Designing a minibinder for Vibrio FliT

A phenylalanine sits on one helix of the Vibrio flagellar protein FliT, offering its aromatic ring to a binder. Around it runs a long, mostly helical site that mixes nonpolar patches with charged side chains. Our binder has 73 residues and lays its second helix along this site, with its first helix alongside. All structures and binding effects here are computed predictions, not experimental measurements.

The target: MPLDKEIAGQLDALSDVDHEIELALAATELSVEDIARLVDIREQILQSLLEALQAHPELSCSQQWQDAVQRTQTVVATMQDKTAEFGQALQKYRHGKRSVQQYQKFL

The starting binder: SPLEEFRRFKREKMKVIKEKEREALEIAREAAEEGGGDEEEVMEAELETLSLLYEVRSLDITEMELAGAARAQ

The two are predicted to dock like this:
């Protein structure tokens, strides 16, 4: 038994919310408000896990914790890519008229 | 401790980010409700919000790494 049942449940919840964030970022009709809500939920889960880490130091050596760090990195990379995509779409909109990409705005 | 100092820094950043997020979402809602709203203003607000959310999540990586390192000792 590597982890307490409550801690394992929190790690599962973090994984689930990270998956939901990835789905929301991939949606063609992106809702920044929905992503912000999911991020708030993620923060609450993360803070509970950090408190659990203080009580259970062995968590930091677990594969489940290392996987959670990697998933966080993946979500951050996806958010960075999406932010850059929005930035380019805004620049093209401002340039106006010649380079509006159907794929970027209307898909 | 370095972890506690970083968590305090992150909380302060999150307060600023949440206020800017609220302002950006309000701008987007007002533009949509007025009809013929300024699409550029909506796009700017959404971009600002998304970049702020990204910034906070980048801090999560450091927080988790510091917490893991502190416990590994």
């Amino acid at each position: 038994m590597p982890l307490d049942k409550e801690i394992a449940g929190q790690l599962d919840a973090l994984s689930d919310v990270d998956h939901e964030i990835e789905l929301a970022l991939a949606a063609t009709e992106l809702s920044v408000e929905d992503i912000a809500r999911l991020v708030d939920i993620r923060e609450q889960i993360l803070q509970s896990l950090l408190e659990a880490l203080q009580a259970h130091p062995e968590l930091s050596c677990s594969q489940q914790w290392q996987d959670a760090v990697q998933r966080t990195q993946t979500v951050v990379a996806t958010m960075q890519d999406k932010t850059a995509e929005f930035g380019q779409a805004l620049q093209k909109y401002r340039h106006g008229k010649r380079s509006v990409q159907q794929y970027q705005k209307f898909l | 401790s370095p972890l506690e100092e970083f968590r305090r820094f992150k909380r302060e950043k999150m307060k600023v980010i949440k206020e800017k997020e609220r302002e950006a979402l309000e701008i987007a809602r007002e533009a949509a409700e007025e009809g013929g709203g300024d699409e550029e203003e909506v796009m700017e607000a959404e971009l600002e919000t998304l970049s702020l959310l990204y910034e906070v999540r980048s801090l999560d990586i450091t927080e988790m790494e510091l917490a893991g390192a502190a416990r590994a000792q």

Each trial makes one or more substitutions in the working design, meaning the best binder so far, and is compared with it.

1. Should we expect E39V with R71G to boost binding? Yes, a boost is predicted. At the start of the binder's second helix, valine rests against target Y93, as glutamate does. At the far end, glycine gives up arginine's packing against target L53, P57 and S60, only grazing the latter two. These contacts don't explain the gain or show which substitution supplies it. Both enter the working design.

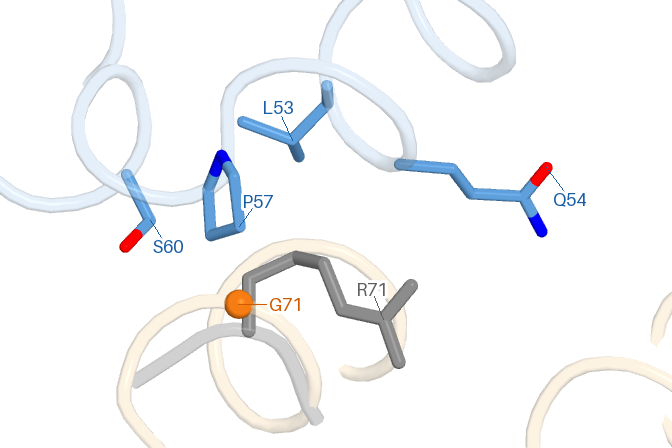
R71G near target L53, Q54, P57 and S60, with the old side chain in gray, the new residue in orange and target residues in blue. Dashes in these pictures mark polar contacts in a single prediction; the text follows the consensus of the predictions, so the two can differ.

2. Does Y54I with D60L reduce affinity for the target? Yes, predicted affinity decreases. Midway along the second helix, isoleucine keeps tyrosine's contacts with target M79 and Q80 but trades V76 for T83. Leucine still meets target L46 but cannot replace aspartate's salt bridge to target R42. Either change could be responsible, and neither is kept.

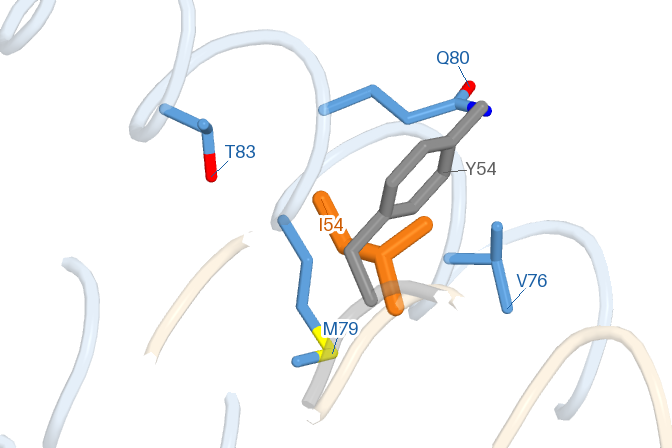
Y54I beside target V76, M79, Q80 and T83.

3. What do K10N and L50A do to the strength of the complex? They weaken it greatly in the prediction, leaving no reliable placement for the binder. In the working design, binder K10 pairs with target E43, while binder L50 nestles among target L30, V32, T83 and F86. Alanine is probably too small to fill that nonpolar space, though losing the lysine may also matter. Both are dropped.

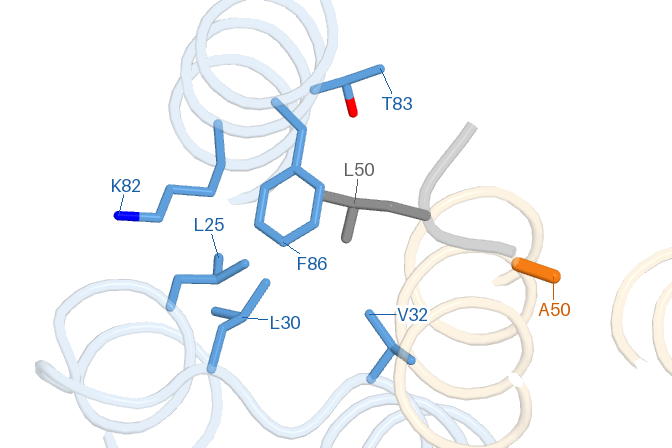
L50A laid onto the earlier pose, near target L30, V32, T83 and F86.

4. Should we expect L50D with G71W to improve binding? No, expect a steep decline. Aspartate loses leucine's hold on the patch around target F86, and tryptophan, near the binder's tip, merely brushes target L50. The binder shifts, and its E40 loses the salt bridge to target K97. A charge facing a nonpolar patch is a plausible cause, but tryptophan may share the blame. Neither stays.

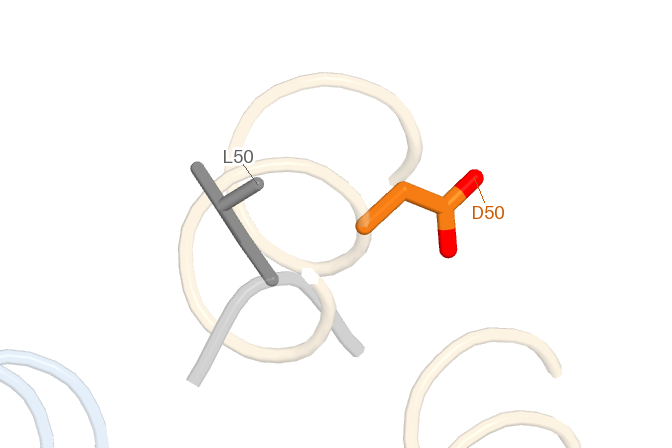
L50D, with the old binder laid onto the new pose.

5. Do E46S and A72G reduce affinity? No, computed affinity seems steady. The shorter serine keeps glutamate's contact with target F86 and lets go of target V32, while binder position 72 skims target S60 either way. Neither original side chain appears essential, and the working design stays as it is.

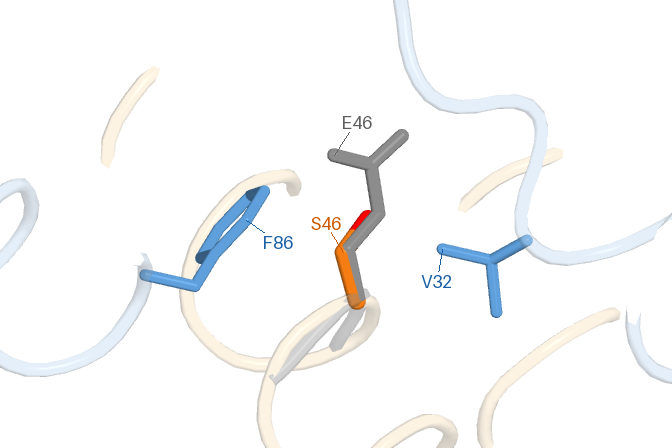
E46S beside target V32 and F86.

6. What do E40D and E63R do to the complex? They are predicted to weaken it severely, and the binder sits differently. Binder E40 bridges to target R94 and K97, whereas the shorter aspartate finds no lasting partner. Binder position 63, its charge reversed, leaves target Q47 and L50 for T72 and Q73. With both ends of the helix altered, the cause is unclear. Both are discarded.

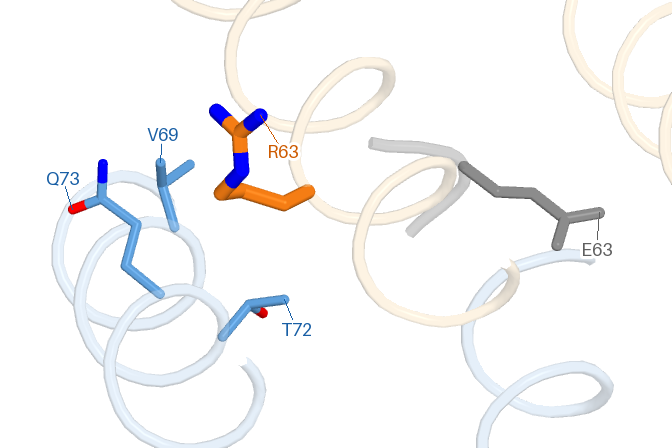
E63R near target V69, T72 and Q73, with the old binder laid onto the new pose.

7. Should we expect E63F alone to boost binding? No, expect a large decline. Phenylalanine still lies against target L50 but cannot make glutamate's hydrogen bond to target Q47. Nearby, binder R57 switches its salt bridge from target E43 to D18. Nonpolar contact seems a poor replacement for the polar bond here, so glutamate stays.

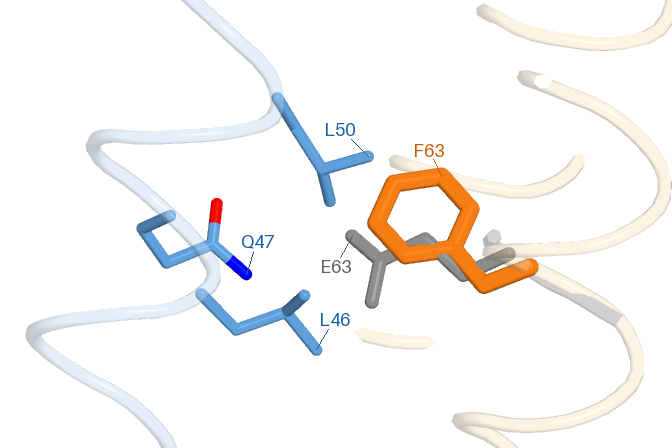
E63F beside target L46, Q47 and L50.

8. Does A28I reduce the binder's affinity? No, predicted affinity increases. Alanine, on the first helix, has no consistent contact with the target, while isoleucine just reaches target V32. On the second helix, binder V56 gains contact with target V39, and binder R57 with target R42 and V76. The extra bulk may help by adjusting how the helices settle. A28I joins the working design.

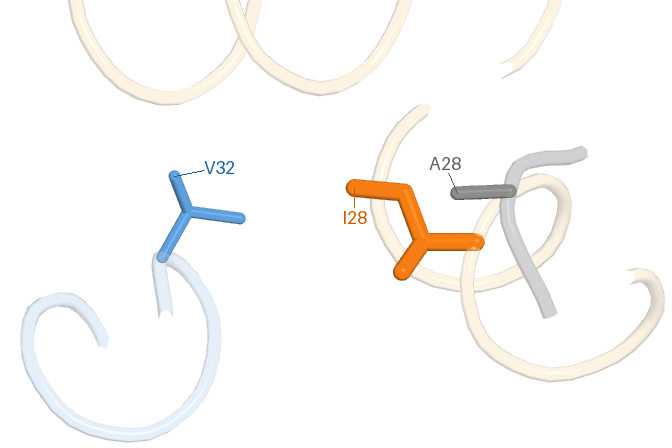
A28I near target V32.

9. What does G71A do to the strength of the complex? Nothing notable, by the prediction. Glycine lightly touches target P57 and S60, and alanine's methyl group sits more firmly against target L53 and P57. Meanwhile, the backbone of binder G68 loses its hydrogen bond to target S60, perhaps offsetting the added packing. Glycine remains.

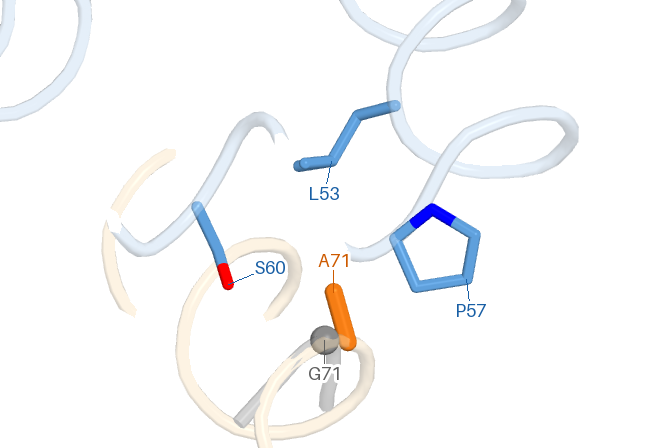
G71A beside target L53, P57 and S60.

10. Should we expect T49V with V56K to boost binding? No, expect no real change. Valine meets target V32 just as the similarly shaped threonine does. Lysine exchanges packing against target V39 for a salt bridge to target D40, but binder K18 loses its own bridge to that aspartate and replaces binder K10 at target E43. The charges seem simply to swap partners, and neither substitution is kept.

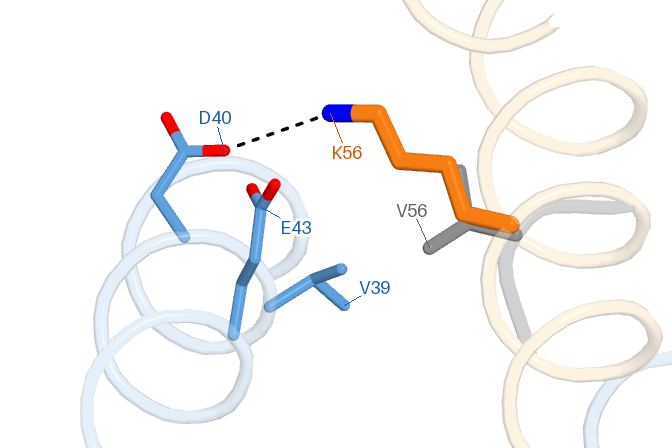
V56K near target V39, D40 and E43.

11. Do I61N and G68F lower affinity? No, modelled affinity holds about level. Asparagine retains isoleucine's contact with target T72 but loses Q73 and V76. Further along the helix, phenylalanine adds packing against target C61, W65 and Q66, where glycine has no side chain to offer. A loss and a gain may cancel, or both may be small. Neither is carried forward.

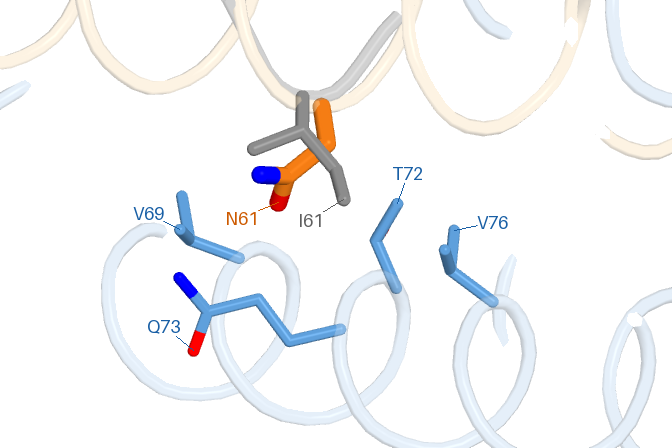
I61N among target V69, T72, Q73 and V76.

12. What does V39E, a return to the starting residue, do to the complex? Its predicted strength hardly moves. Both side chains lean on target Y93, glutamate presumably through its carbon stem. This suggests that the gain in trial 1 owes more to replacing binder R71. The working design keeps valine.

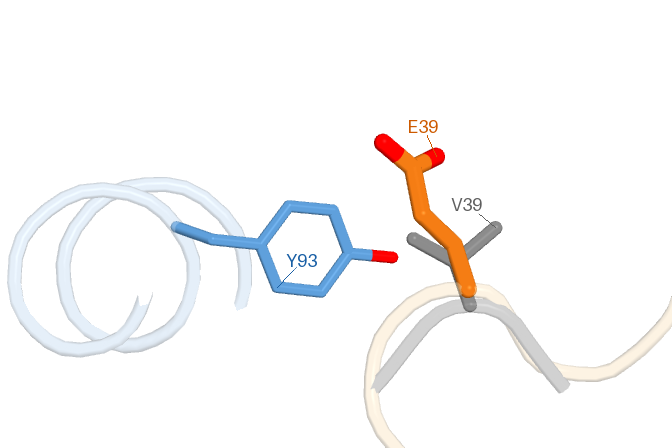
V39E beside target Y93.

13. Should we expect L53V with V56R to strengthen binding? No, expect much the same. The smaller valine stays against target A36 and V39 while trading I35 for M79. Arginine leaves target V39 and bridges to target D40 and E43, but binder K10 and K18 lose their original pairings. As in trial 10, the new positive charge appears to compete for acids that already have partners. Both are set aside.

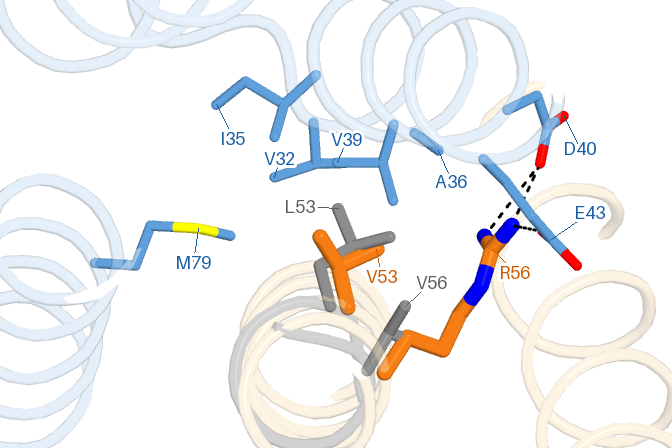
L53V and V56R among target I35, A36, V39, D40, E43 and M79.

14. Does L25I reduce affinity? No, it seems steady in the prediction. On the first helix, leucine touches target V32 and E33, while isoleucine, branching closer to the backbone, keeps only E33. The exact shape of this nonpolar side chain seems to matter little. Leucine stays.

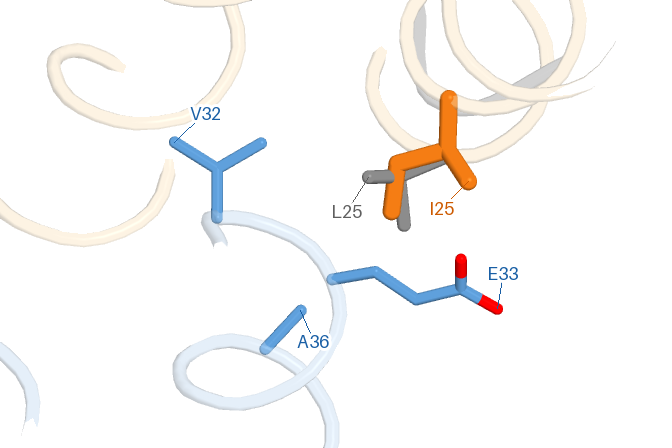
L25I near target V32, E33 and A36.

15. What does K18E do to the strength of the complex? No notable effect is predicted. Reversing this charge on the first helix removes the salt bridge to target D40, and glutamate finds no stable contact in its place. Salt bridges open to water often contribute little, which may be the case here. Lysine is retained.

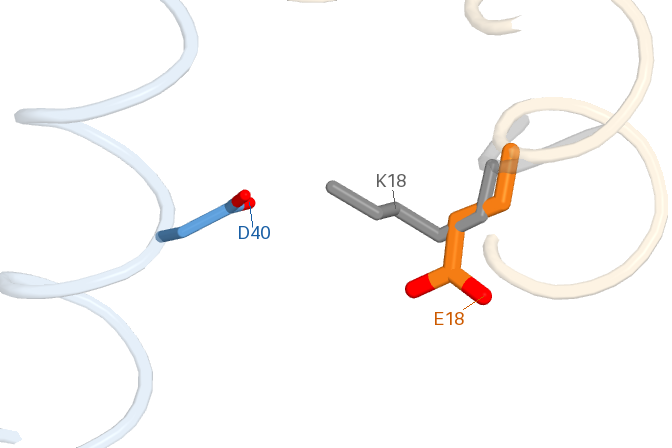
K18E near target D40.

16. Should we expect A67S to boost binding? No, expect no appreciable change. Alanine, late in the second helix, only grazes target L50, L53 and S60, and serine grazes the first two. With so little contact, an added hydroxyl probably has little to gain or disturb. The working design is unchanged.

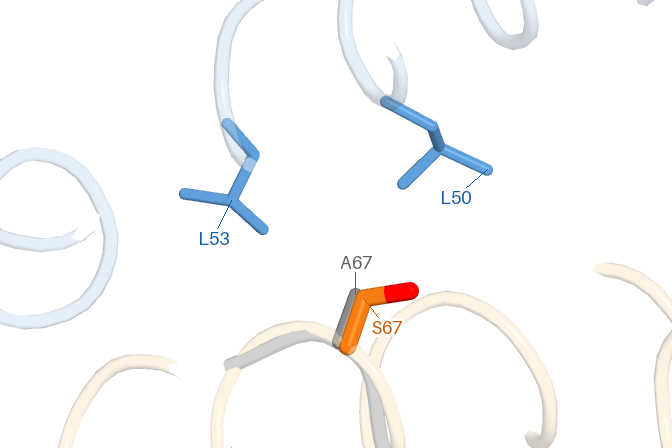
A67S near target L50 and L53.

The best design overall is the one from trial 8. It carries A28I, E39V and R71G and is predicted to bind far better than the start.

Its sequence: SPLEEFRRFKREKMKVIKEKEREALEIIREAAEEGGGDVEEVMEAELETLSLLYEVRSLDITEMELAGAAGAQ

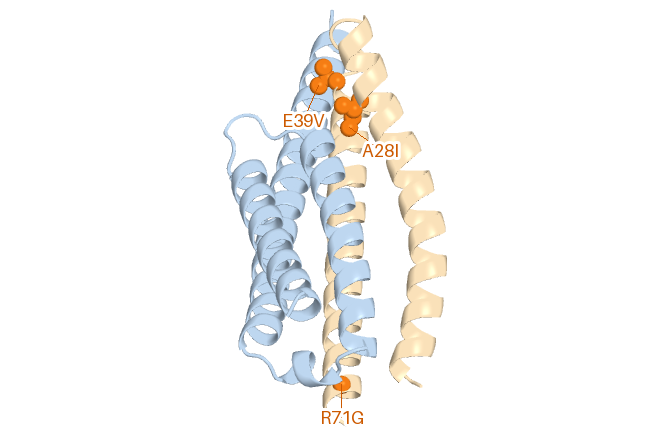
The whole final complex, with the target in pale blue, the binder in pale orange and the side chains that differ from the start as orange spheres.

So what does FliT want from a binder? The predictions favor a long helix with a nonpolar stripe, including a leucine-sized side chain at binder position 50 against target V32, T83 and F86. Variants with alanine or aspartate there fare very badly, though each carries a second substitution. Binder M43, L47, L53, Y54, I61 and M64 complete the stripe, but none is tested alone.

The predictions also favor well-placed acids along that helix. The clearest case is binder E63, hydrogen-bonded to target Q47, where phenylalanine and probably arginine are best avoided. Paired substitutions give more tentative support for keeping binder E40 facing target R94 and K97, and binder D60 facing target R42.

At the edges, the predictions prefer isoleucine to alanine at binder position 28, and apparently a small residue at 71, either glycine or alanine. Binder positions 18, 25, 39, 46, 67 and 72 tolerate the substitutions tried. A positive charge at binder position 56 brings no predicted gain in either variant, probably because target D40 and E43 already have partners.